Designing a minibinder for a bacterial cupin

The target is a bacterial cupin type-2 domain-containing protein, or possibly one domain of it. The site is made mostly of loops, with a mix of aromatic, small and charged side chains.

Target sequence: MAMRLCVVADGWGIISLADKLAQFQDHWNPRIVAHYNGNEVRLAKVQGDFTWHAHAETDELFLVLSGELGIEFRDGVRRLKPGELVVVPKGTEHRPFAEGECHILIMDREGEPNTGVNPSALTRESLETI

Starting minibinder, 94 residues: VSERKLELLRPLIIYMRAAAKYAEKSEGEKARLYLTVVKLNAEDLARKLSGSPRAVSVLNKIVEAVEGYKDKSIVPKLRELIDEAEEVYRELAQ

The predicted pose of the binder on its target:
């Protein structure tokens, strides 16, 4: 037990996404749970409509953990079930939505605003690390 | 007008400011990207705010301006439309 604490104390260890998701209830407010090669691994609970947005310089990954995520694109809607992912290429306009509560993992470049531009009421100025 | 629908005007305004900034700097690729986002949000909001003729009128003007985009001459029009959108926000928020 003590040896395990020493290894995990530097912030690299097994992350339970379920335990992290249990720590918050609000929607459209991603939490940072890990960093990977200059990207943030983010968790969010989402329901309802988000705004159309685009990330001019970076790709964005969405992975569904529970529920169903819709993503509207100019050419149609793509729907993701648990265990499915999509990489939205940089410069691609999209609008996420969920009819029921959906839990997602997102990977974005470190510091990338969730709306693709700053500032707005829907743009989180800083994301909470948990 | 629901608070959630009204709050969607804020991202629209922010993208209009971003588009104006990049158009003024002659960064046409970014300006076009942000203007496309503006148009998509304005069209979505025109449907969601269909009970407010004032909001729909301003949103339609925004769509028209984006559709007419050629160069940085759009910047003064965007600034005028930002002011109109902010006025609509204040009126609907009362």
């Amino acid at each position: 037990m003590a040896m395990r604490l020493c290894v995990v104390a530097d912030g690299w260890g097994i992350i339970s996404l379920a335990d992290k998701l249990a720590q918050f209830q609000d929607h459209w407010n991603p939490r940072i749970v890990a960093h990977y090669n200059g990207n943030e691994v983010r968790l969010a609970k989402v329901q309802g409509d988000f705004t159309w947005h685009a990330h001019a310089e970076t790709d964005e990954l969405f992975l569904v953990l529970s529920g169903e995520l819709g993503i509207e694109f100019r050419d149609g809607v793509r729907r993701l079930k648990p265990g499915e992912l999509v990489v939205v290429p940089k410069g691609t306009e999209h609008r996420p939505f969920a009819e029921g509560e959906c839990h997602i993992l997102i990977m974005d470049r470190e510091g990338e605003p969730n709306t693709g531009v700053n500032p707005s009421a829907l743009t989180r100025e800083s994301l909470e690390t948990i | 007008v629901s608070e959630r629908k009204l709050e969607l005007l804020r991202p629209l305004i922010i993208y209009m400011r971003a588009a104006a900034k990049y158009a003024e700097k002659s960064e046409g690729e970014k300006a076009r990207l942000y203007l496309t986002v503006v148009k998509l949000n304005a069209e979505d909001l025109a449907r969601k705010l269909s009970g407010s003729p004032r909001a729909v009128s301003v949103l339609n003007k925004i769509v028209e301006a984006v559709e007419g985009y050629k160069d940085k001459s759009i910047v003064p029009k965007l600034r005028e439309l930002i002011d109109e959108a902010e006025e609509v926000y204040r009126e609907l928020a009362q």

None of these binders has been made or tested; all structures and binding effects are predictions.

At the start, binder helix 1 lies against target T51 and the loop from T115 to L122. Helix 2 covers target W52, H53 and A54 and reaches R74 and E93. Each design mutates the incumbent, meaning the best design so far.

1. What happens when Y15S replaces a large ring on helix 1 with a small polar side chain? The design scores far below the incumbent. The tyrosine rests against target H53 and V117 and hydrogen-bonds to the backbone of A54 and T115. Serine instead bonds to target N118, and the binder shifts, losing contacts at its own R4, P11 and I14.

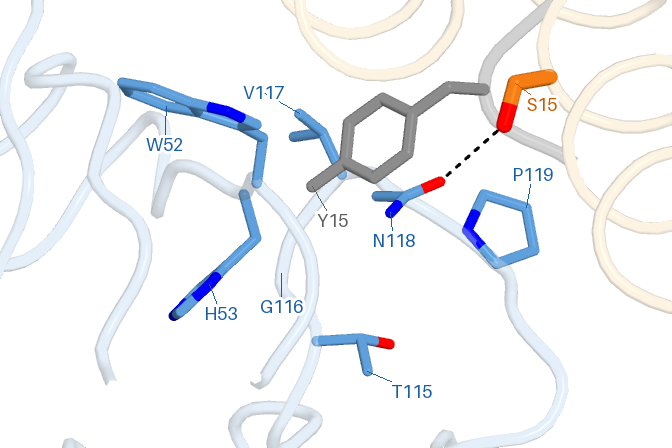
Y15S near target H53, V117 and N118, with the old side chain gray, the new one orange and target residues blue. In every panel, a dashed line is a polar contact in that particular model; the discussion ignores those that don't recur across predictions.

2. How does helix 2 take V37M/L40V/N41M? The set is predicted to be very harmful. The original residues all touch target W52, and N41 hydrogen-bonds to target T51 and the W52 backbone. The mutant cannot be placed reliably, and no single mutation can be blamed.

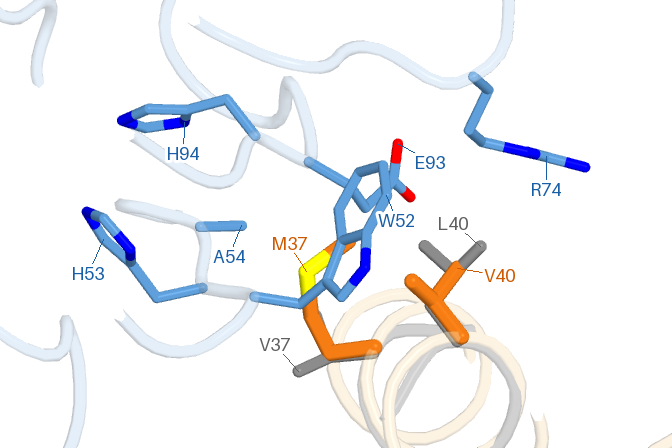
V37M/L40V laid onto the incumbent's pose, near target W52, H53 and E93.

3. What about N41L/K48R? This pair is expected to hurt badly, and its position on the target is uncertain. Arginine keeps the charge that pairs K48 with target D49, whereas leucine cannot form the side-chain hydrogen bonds of N41. That makes N41L the likelier cause, though it is not isolated.

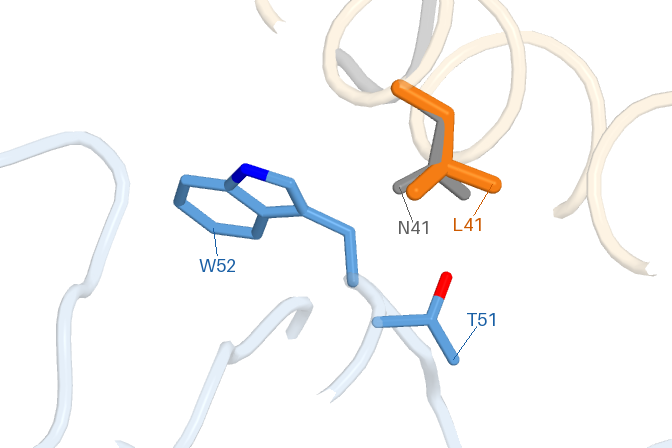
N41L superimposed on the incumbent's pose, beside target T51 and W52.

4. What does V37Y do alone? It scores far below the incumbent. Valine sits against target W52 and H53, while the tyrosine design finds no dependable binding mode. The ring is probably too large for this space.

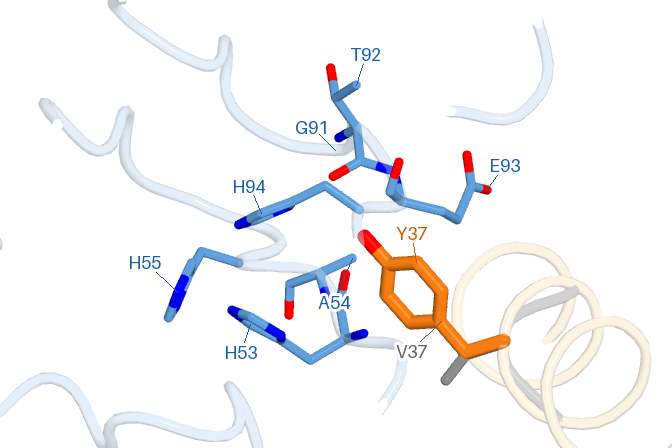
V37Y laid onto the incumbent's pose, near target H53, A54 and E93.

5. Does L40F suit the surface around target W52? It is predicted to be harmful. Phenylalanine meets target W52, R74 and E93 just as leucine does, but binder T36 loses touch with target R74. The rigid ring may disturb the neighboring fit.

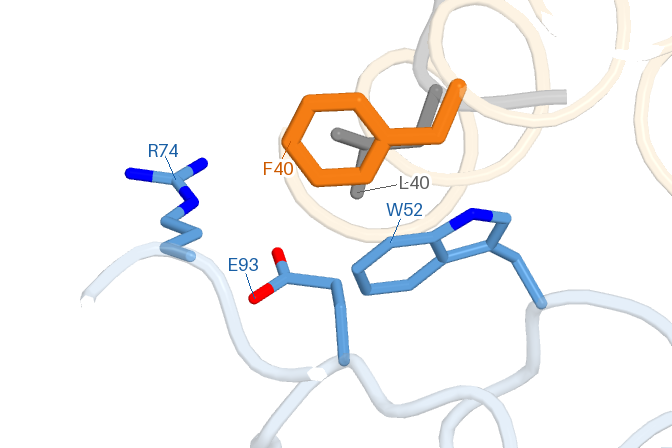
L40F with target W52, R74 and E93.

6. How does L8F/I14Q/K30R fare? It scores above the incumbent and replaces it. L8 only grazes target L122, whereas F8 lies against T51. Q14 keeps target P119 but gives up V117 and S120, and R30 retains the salt bridge to target E57 while adding contact with A56. Binder D44 also gains a hydrogen bond to target W52 and a salt bridge to R95. The credit cannot be divided among the three mutations.

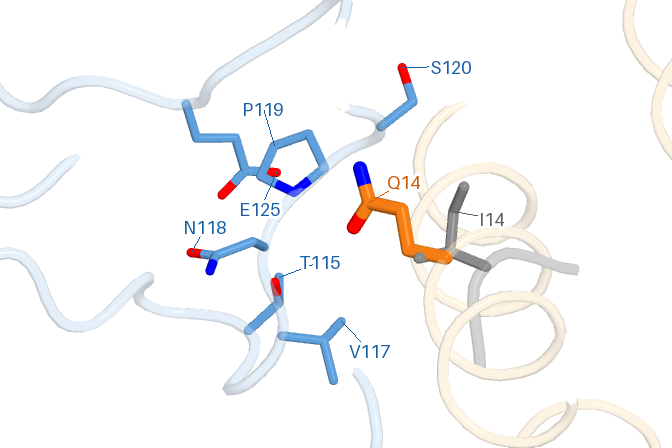
I14Q near target V117, P119 and S120.

7. What follows from P11S, within helix 1? It is expected to help, and is carried forward. Serine only brushes target T51 and T115, which proline leans on. Binder F8 gains target F50, while D44 loses both new interactions. These contacts do not clearly explain the gain; removing a proline may let the helix settle better.

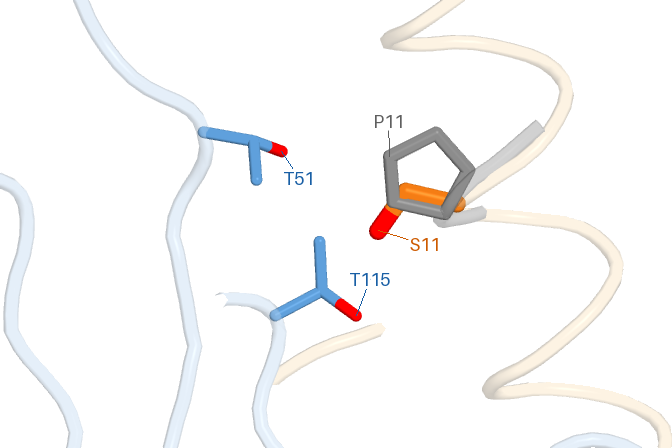
P11S beside target T51 and T115.

8. What does Y15S/Y34M do to this incumbent? The pair is predicted to be helpful, and both mutations are kept. S15 again trades the tyrosine's contacts for a hydrogen bond to target N118. M34 keeps target V117, leaves A56, and engages N118 through both packing and a backbone hydrogen bond. The binder shifts, bringing its E7 and F8 against target L122. Since Y15S scores so poorly in design 1, its effect seems to depend on Y34M, the mutations adopted in between, or both.

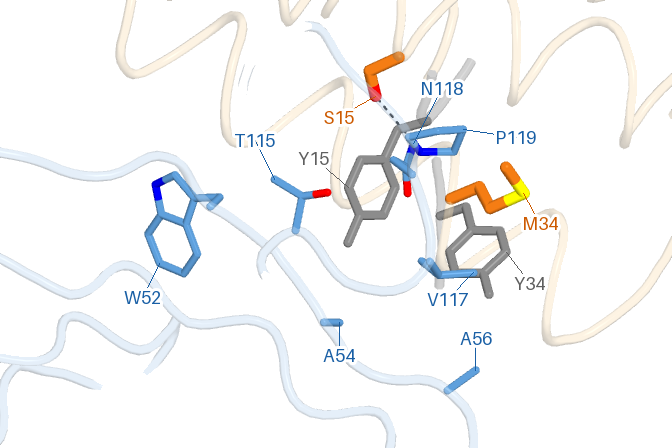
Y15S/Y34M near target A56, V117 and N118.

9. How do the two amides of R4N/F8Q compare? The design scores below the incumbent. R4 hydrogen-bonds to the backbone of target D49, and F8 covers target D49, T51 and L122. Neither replacement holds a steady contact, which probably loosens this end of helix 1.

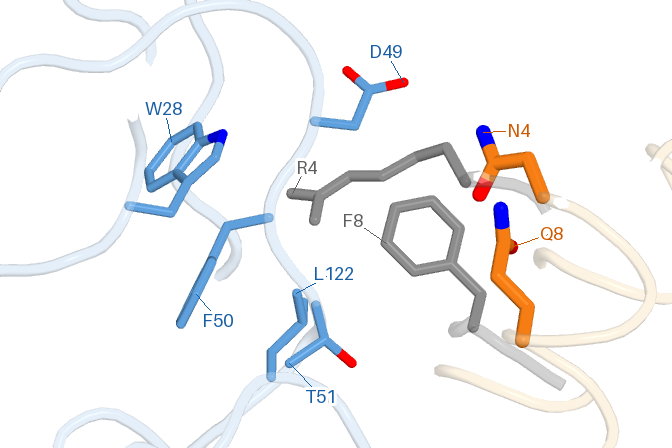
R4N/F8Q near target D49, T51 and L122.

10. What is the effect of S11M/Q14S? It is expected to hurt greatly. S11 and Q14 hydrogen-bond to the backbone of target L122 and A121, respectively. Methionine offers only packing, against target T51 and L122, and the shorter S14 hardly reaches P119. Losing both bonds to this loop plausibly explains the drop.

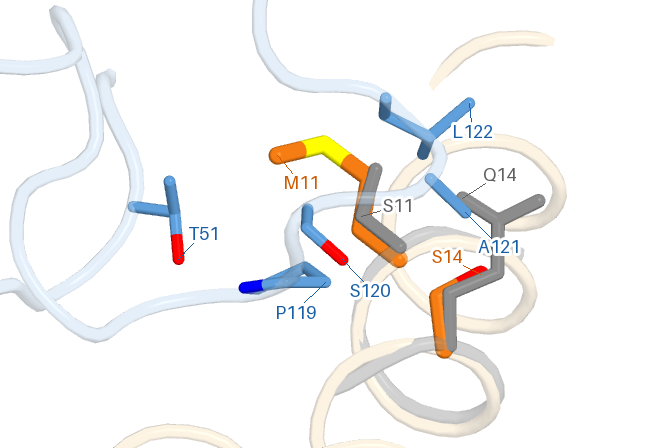
S11M/Q14S with target T51, P119, A121 and L122.

11. And S11F by itself? It is predicted to be very harmful. The ring touches target T51, T115, S120 and L122, but the serine's hydrogen bond disappears, as does the bond from binder M34 to target N118. Broader packing apparently does not make up for these polar interactions.

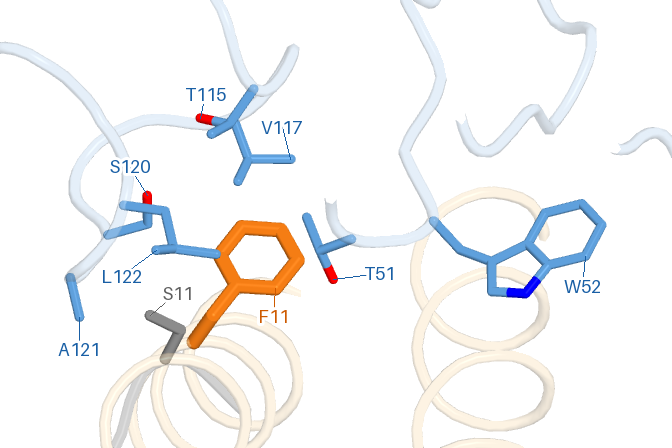
S11F among target T51, T115, S120 and L122.

12. Where does R4A/L33M/K39R land? It scores far below the incumbent. A4 loses the bond to target D49. Branched L33 nestles among target A54, A56, G91, E93 and V117, of which methionine keeps only A56. R39 leaves a positive charge near target R74, as before. Either of the first two mutations could account for the decline.

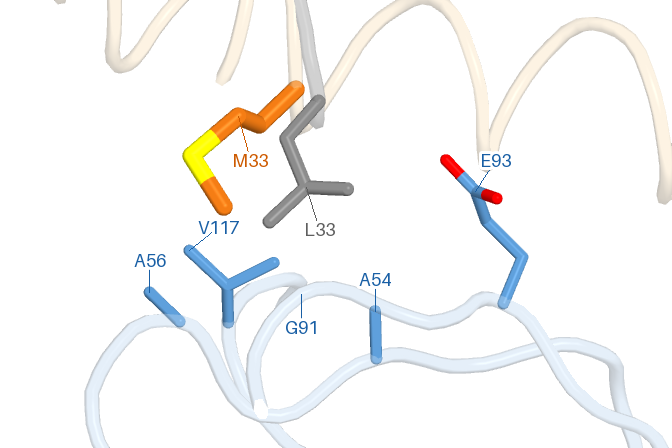
L33M near target A54, A56, G91, E93 and V117.

13. What comes of F8M/D44A? The pair is expected to hurt considerably. Although hydrophobic, methionine maintains none of the ring's contacts with target D49, T51 and L122. D44 only skims target W52 and R95, so its replacement by an alanine with no lasting contact seems the lesser loss.

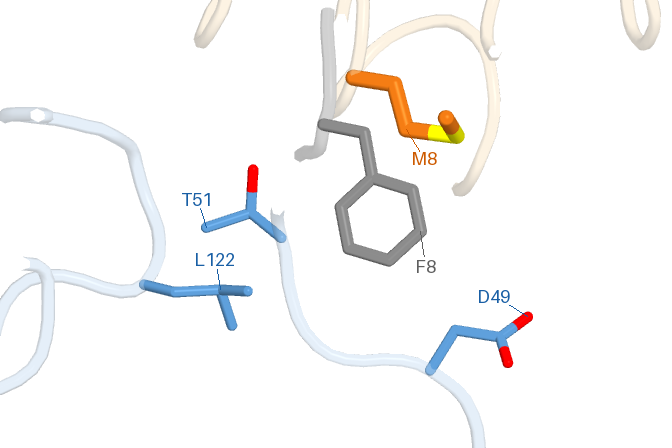
F8M beside target D49, T51 and L122.

14. How does the interface respond to S11I/S15H/V37I? The combination is predicted to be highly harmful. I11 moves from target L122 to T51 and T115, and H15 swaps the bond to target N118 for one to the T115 backbone. I37 gains target W52, A54 and E93 but also leaves N118. The binder shifts, and its reduced contact with N118 and L122 may outweigh the gains.

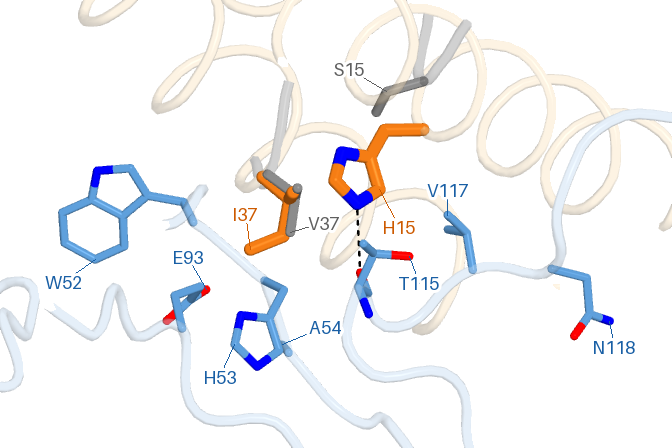
S15H/V37I near target W52, H53, T115 and N118.

15. What does R32K/K70T change? It is predicted to be harmless, scoring about level with the incumbent, which stays. Neither position, one in helix 2 and one in a loop, steadily contacts the target before or after.

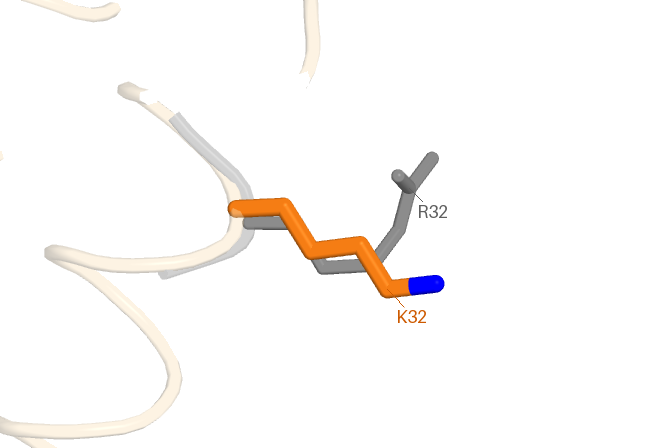
R32K, with no target residue close enough to draw.

16. How does helix 1 take S11N/Q14I/S15A? The design scores far below the incumbent. N11 bonds to the backbone of target A121 in place of L122. I14 still touches target S120 but cannot bond to A121, and A15 loses the bond to target N118. The incumbent's three polar side chains appear to match this loop better.

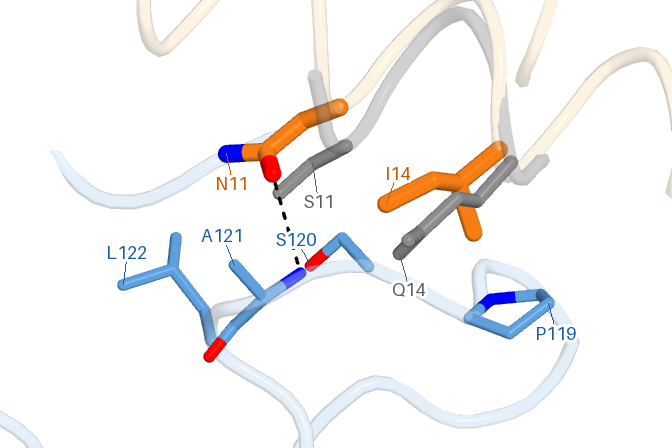
S11N/Q14I near target S120, A121 and L122.

17. What if T36M joins an earlier pair, as R4N/F8Q/T36M? This is expected to hurt severely. Binder positions 4 and 8 again lose their contacts, while M36 keeps target E93 and adds R74. The drop is larger than in design 9, suggesting that methionine carries its own cost despite the extra contact.

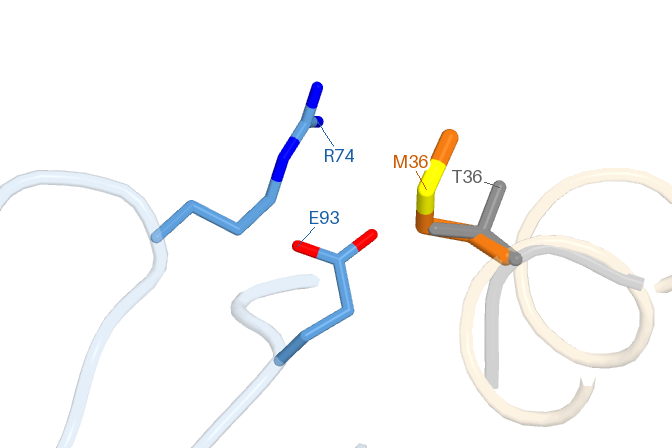
T36M with target R74 and E93.

The best overall is design 8, which carries L8F/P11S/I14Q/Y15S/K30R/Y34M. It scores far above the start, and its interface is predicted with confidence.

Final sequence: VSERKLEFLRSLIQSMRAAAKYAEKSEGERARLMLTVVKLNAEDLARKLSGSPRAVSVLNKIVEAVEGYKDKSIVPKLRELIDEAEEVYRELAQ

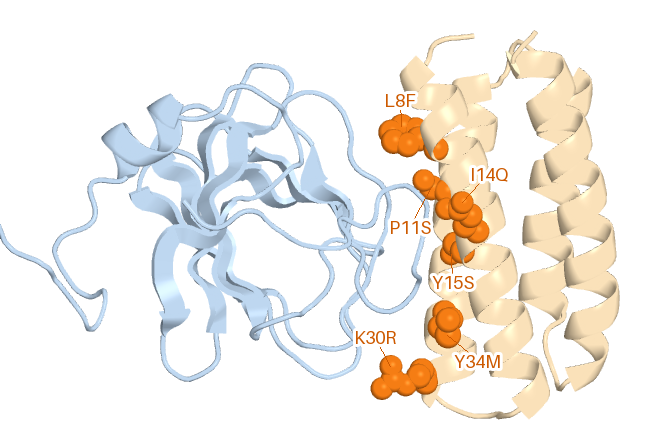
The final complex, with the target pale blue, the binder pale orange and side chains that differ from the start as orange spheres.

On helix 1, the predictions favor an aromatic F8 against target D49, T51 and L122, with R4 reaching the D49 backbone. They also favor polar partners for the target's loop: S11 for the L122 backbone, Q14 for the A121 backbone, and S15, in the company of helix 2's M34, for N118.

On helix 2, they favor keeping aliphatic L33, V37 and L40 over the patch around target W52, H53 and E93, with N41 bonding to the W52 backbone. They disfavor aromatic rings at binder positions 11, 37 and 40, and combinations that trade the loop's hydrogen bonds for hydrophobic bulk. Many of these preferences come from grouped mutations and, as Y15S shows, may depend on the surrounding sequence.